# Shaping a minibinder against cellulose synthase

The starting design is a helical minibinder of 93 residues that lays its first two helices against a cellulose synthase sequence, possibly a single domain of the protein.

Target sequence: MSEAFSGMTHPYQPGWFDLVSVMVEGMIANAGQEQAEAFLHSMGESLATRYPLPESRTVQDFEREVNLQLARFSWGFVQLQPQENALLIKHHALPVGDSTQSVAHWQAALSAILAGMFSGWLQGQGGSKTVPVVLELNDGHTMHFRYQ

Starting design: GSEELAAKIYDLRDDVADDIDDAEDSGDSDVRSAFAQLKQRLMYLLVEFEDNEDDEDAEDEIEEKFEEVLEEYKEIRKENGGDGGAFDAAFFS

Helix 1 offers polar contacts to the target's strands at Gln79 and Lys90. Helix 2 runs across the target's Phe77 and reaches its helical residues Asn67 and Arg72. Nothing here is measured: the structures are computed, and each outcome reflects how a prediction model rates the variant's interface. Each variant is built on the best design so far, called the reference, and compared with it.

## The face of helix 2

What happens with serine in place of the binder's Asp21, leucine in place of Gln40 and methionine in place of Tyr44? On the target, Asp21 hydrogen-bonds to Gln79, Gln40 bonds to the Ser74 backbone and rests against Gly76 and Ala93, and Tyr44 grazes Ala71 and Ser74. Predicted affinity is lower, and the model cannot place the binder reliably. Lost hydrogen bonds may contribute, but no single change can be blamed.

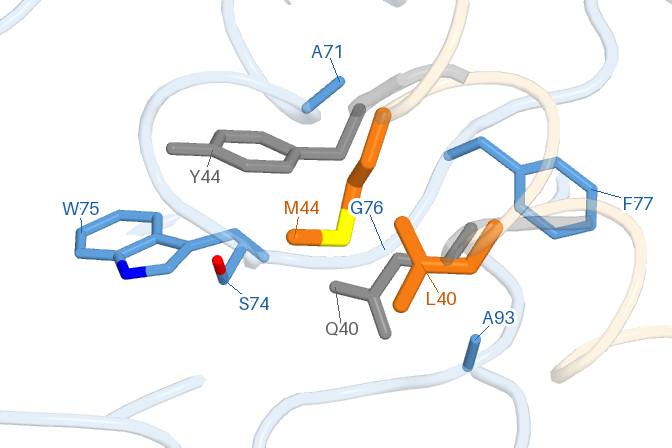
Leucine in place of Gln40 and methionine in place of Tyr44 near the target's Ala71, Ser74 and Ala93, with old side chains gray, new ones orange and target residues blue. In every panel, a dashed line is a polar contact in that particular model; the description keeps to bonds found in a majority of the models.

How about leucine in place of Gln37 and serine in place of Met43? Gln37 only brushes the target's Ala93, while Met43 lies against its Asn67 and Phe77. This variant is expected to be a much weaker binder, and its position on the target is uncertain. Small, polar serine may leave a gap where methionine sat, though the leucine could also matter.

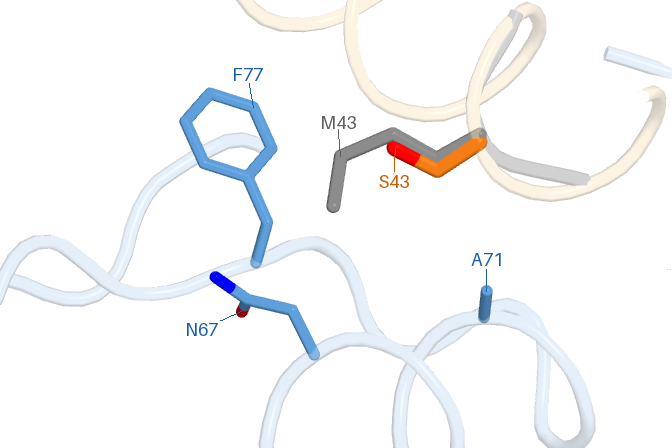
Serine in place of Met43 by the target's Asn67, Ala71 and Phe77, with the variant laid onto the earlier design's pose.

What follows from histidine in place of Asp30, valine in place of Gln40 and glutamate in place of Val47? Asp30 has no lasting contact, Gln40 meets the target's loops, and Val47 leans on the target's Arg72. Predicted affinity drops sharply, with no dependable pose to inspect. A glutamate near arginine might sound attractive, but opposite charges do not guarantee a fit, and valine cannot make glutamine's side-chain hydrogen bond.

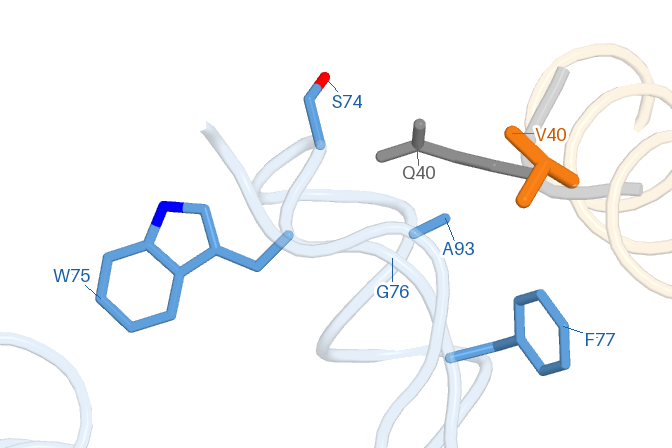
Valine in place of Gln40 beside the target's Ser74, Gly76, Phe77 and Ala93.

And methionine in place of Lys39, whose side chain lies against the target's Phe77? The variant is expected to be a much stronger binder and becomes the reference. Met39 still meets the ring, the binder's Ile20 joins it, and the Ala17 backbone and Glu24 gain hydrogen bonds to the target's Gln79 and His144, respectively. Gln40 loosens its hold on the loops. Methionine probably suits an aromatic neighbor because it offers a long, flexible chain with no charge to bury.

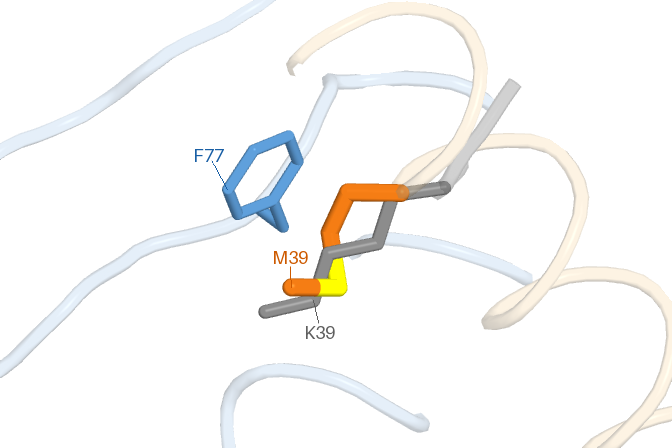
Methionine in place of Lys39 next to the target's Phe77.

## The strands and neighboring loops

What does serine in place of Asp21 do on its own, given the aspartate's hydrogen bond to the target's Gln79? Predicted affinity is much lower. Ser21 hardly reaches Gln79, and the binder's Tyr44 loses its packing against the target's Ala71. Serine can hydrogen-bond too, but it seems to lack the reach or charge needed here.

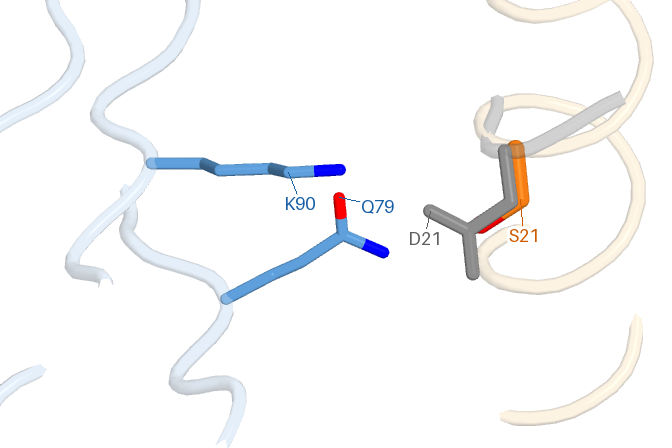
Serine in place of Asp21 near the target's Gln79 and Lys90.

How does the interface respond to tryptophan in place of Gln40, which now only skims the target's Ser74, Gly76, Phe77 and Ala93? A much weaker binder is expected, and no trustworthy arrangement emerges. The large, rigid ring may not fit against these loops. A light contact need not mean spare room.

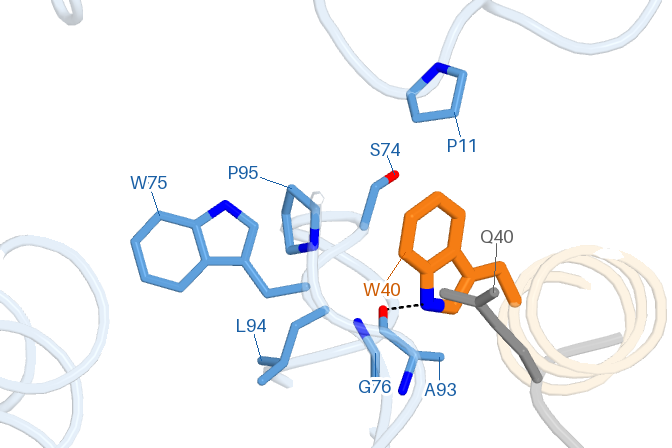
Tryptophan in place of Gln40 among the target's Ser74, Trp75, Gly76 and Ala93.

What about leucine in place of Glu24, glutamate in place of Arg41 and phenylalanine in place of Tyr44? On the target, Glu24 forms a salt bridge with Lys90 and a hydrogen bond to His144, Arg41 rests on Phe5, and Tyr44 sits against Met8 and Ala71. Predicted affinity falls steeply, and the binder's placement is unresolved. Removing a charge, reversing another and dropping a hydroxyl all at once leaves the cause open.

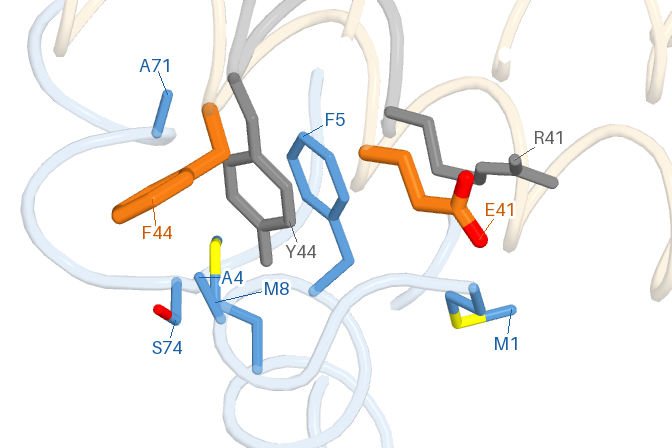
Phenylalanine in place of Tyr44 and glutamate in place of Arg41 near the target's Phe5, Met8 and Ala71.

## Along helix 1

What comes of tryptophan in place of Tyr10, alanine in place of Leu46 and phenylalanine in place of Tyr73? Tyr10 and Leu46 lightly touch the target's Arg64 and Leu68, respectively, while Tyr73, in helix 3, has no regular partner there. Predicted affinity is higher, and all three changes enter the reference. Trp10 settles against Arg64 and Leu68, and the binder's Arg13 gains a salt bridge with the target's Glu63 and a hydrogen bond to its Val78 backbone. Ala46 and Phe73 add no contacts. The broader ring plausibly covers this helical patch better, although its effect is not isolated.

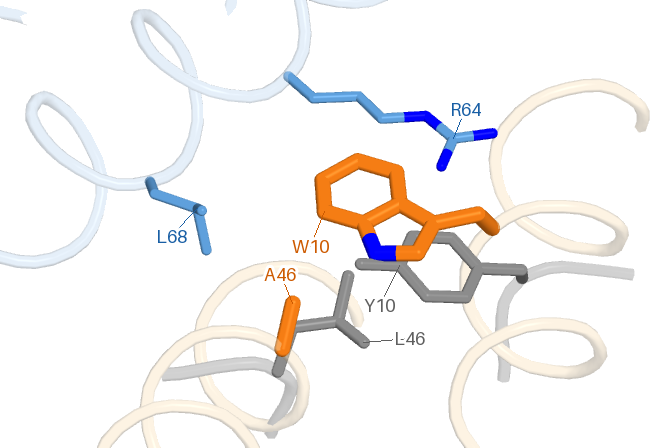
Tryptophan in place of Tyr10 and alanine in place of Leu46 by the target's Arg64 and Leu68.

Where do isoleucine in place of Asp21 and methionine in place of Ala36 lead? Asp21 now hydrogen-bonds to the target's Gln79 and Gln81 and pairs with its Lys90, while Ala36 sits on its Phe77. The result is expected to be a much weaker binder. The pose shifts, bringing Ile21 onto the target's Phe77 and His92 and Met36 onto its Ala93. The binder's Glu24 finds new hydrogen bonds, but Arg13 loses its salt bridge and Ala17 its backbone bond. As with serine, losing the aspartate is a likely cost, and the bulkier Met36 may add to it.

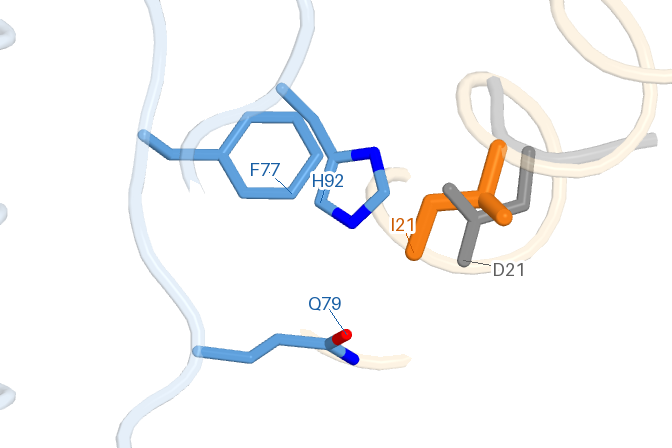
Isoleucine in place of Asp21 near the target's Phe77, Gln79 and His92, with the old binder laid onto the new pose.

What is the effect of lysine in place of Glu4 and serine in place of Ala17? Glu4 has no stable contact, whereas Ala17 touches the target's Gln79 and bonds to it through the backbone. A stronger binder is expected, so both changes are carried forward. Ser17 keeps the backbone bond and adds one from its hydroxyl, though the binder's Asp21 lets go of the target's Gln81. Lys4 finds no partner. The small hydrogen-bonding side chain is the likelier explanation, but the charge reversal could contribute.

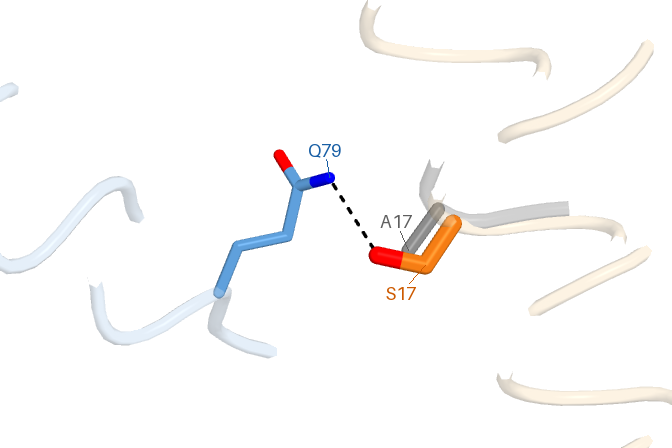
Serine in place of Ala17 beside the target's Gln79.

What of isoleucine in place of Asp15, which makes no consistent contact with the target? Predicted affinity is essentially unchanged, and the reference stays. Ile15 does not engage the target either, so its hydrophobic surface presumably has nothing to cover.

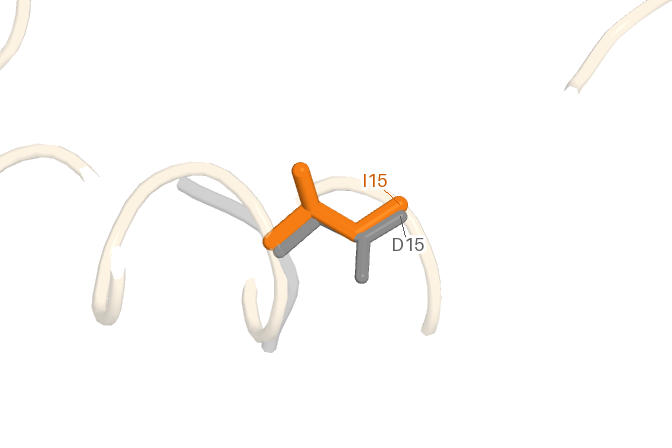
Isoleucine in place of Asp15, with no target residue close enough to be drawn.

## Across both helices

How does the design fare with valine in place of Ile20, asparagine in place of Gln40 and serine in place of Val47? On the target, Ile20 contacts Phe77, Gln40 contacts Phe77 and Ala93, and Val47 contacts Leu68 and Arg72. It is expected to be a weaker binder. Val20 meets the target's His92 instead, Asn40 and Ser47 only graze their surroundings, and the binder's Glu50 loses its salt bridge with Arg72. Each side chain is smaller, which suggests a loss of packing that new polar contacts from the binder's Glu24 and Arg32 do not repay.

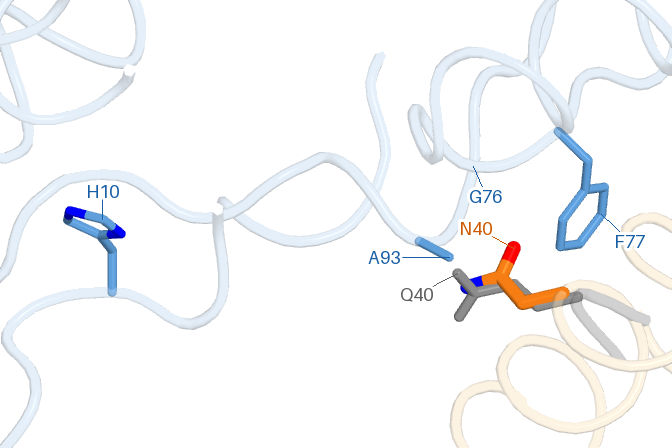
Asparagine in place of Gln40 near the target's Gly76, Phe77 and Ala93.

What about tyrosine in place of Arg13, leucine in place of Glu24 and glycine in place of Ser93? Arg13 engages the target's Glu63 and Val78 backbone, Glu24 pairs with its Lys90, and the binder's Ser93 lies in a loop with no steady partner. Predicted affinity stays about level, and the changes are not kept. Tyr13 hydrogen-bonds to the target's Glu63 and Asn67, Leu24 makes only glancing contacts, and Gly93 remains unengaged. Either the lost salt bridges matter little or tyrosine compensates. Leu24 therefore need not explain the drop in the earlier variant that carried it.

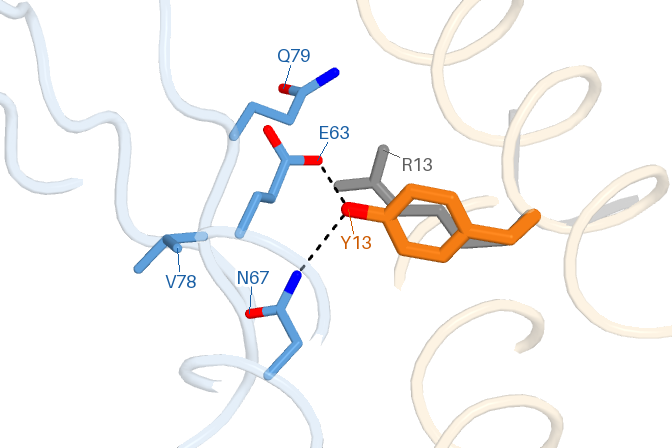
Tyrosine in place of Arg13 beside the target's Glu63, Asn67 and Val78.

What happens with glutamate in place of Trp10, serine in place of Tyr44 and tyrosine in place of Ser93? Trp10 covers the target's Arg64 and Leu68, Tyr44 rests on its Ala71, and Ser93 is unengaged. Predicted affinity is lower. The pose shifts and Glu10 forms a salt bridge with Arg64, but neither Ser44 nor Tyr93 holds a contact. The binder's Met43 gains packing on the target's Asn67, while Arg13 releases the Val78 backbone. The new charge pair apparently cannot make up for losing both aromatic contacts.

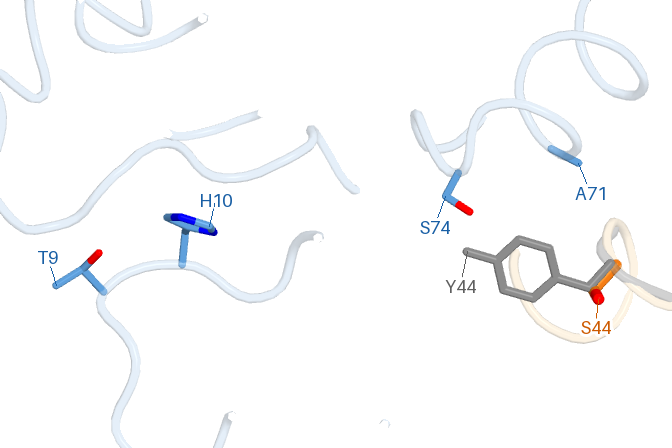
Serine in place of Tyr44 near the target's Ala71 and Ser74.

And leucine in place of Met43, with serine in place of Gly84? Met43 now just brushes the target's Asn67 and Ala71, and Gly84, in a loop, has no lasting contact. The variant is expected to bind about as well as the reference, which is retained. Leu43 fits against the target's Asn67 and Phe77, and Ser84 stays clear. The binder's Arg13 loses its bond to the Val78 backbone and Tyr44 its packing on Ala71, so gains and losses may cancel.

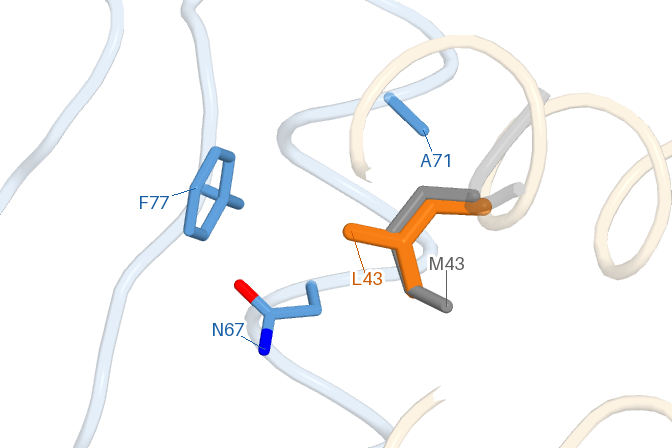
Leucine in place of Met43 by the target's Asn67, Ala71 and Phe77.

## The interface as a whole

The best design carries Lys4, Trp10, Ser17, Met39, Ala46 and Phe73. It is expected to be a much stronger binder than the start, and its interface is predicted with confidence.

Final design: GSEKLAAKIWDLRDDVSDDIDDAEDSGDSDVRSAFAQLMQRLMYLAVEFEDNEDDEDAEDEIEEKFEEVLEEFKEIRKENGGDGGAFDAAFFS

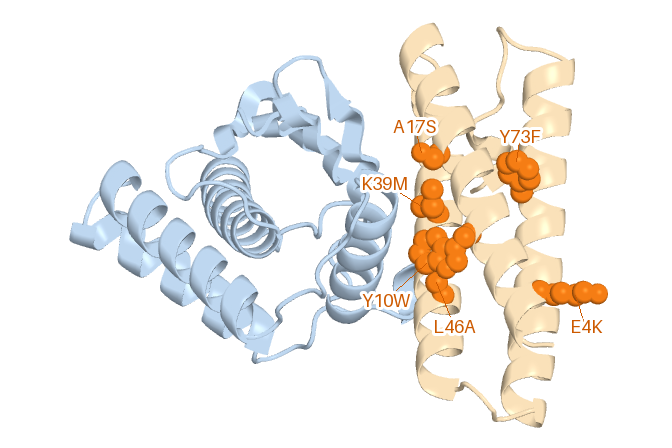
The whole final complex, with the target pale blue, the binder pale orange and side chains that differ from the start as orange spheres.

The predictions favor uncharged packing around the target's Phe77, supplied by the binder's Ile20, Ala36, Gln40 and Met39, the clearest individual gain. At the target's Gln79 and Lys90 they favor polar partners, above all Asp21, with the small Ser17 alongside. Along the target's helix they favor aromatic rings at binder positions 10 and 44, methionine or leucine at 43, and valine at 47, though this evidence comes from combined changes. The binder's Glu50 and Asp51 pair with the target's Arg72, while the salt bridges of Arg13 and Glu24 appear replaceable, at least together.

The predictions argue against restoring lysine at binder position 39, giving up Asp21, crowding position 40 with tryptophan, or shrinking several packing residues at once. Added hydrophobic surface at position 15, out of the target's reach, brings no predicted benefit.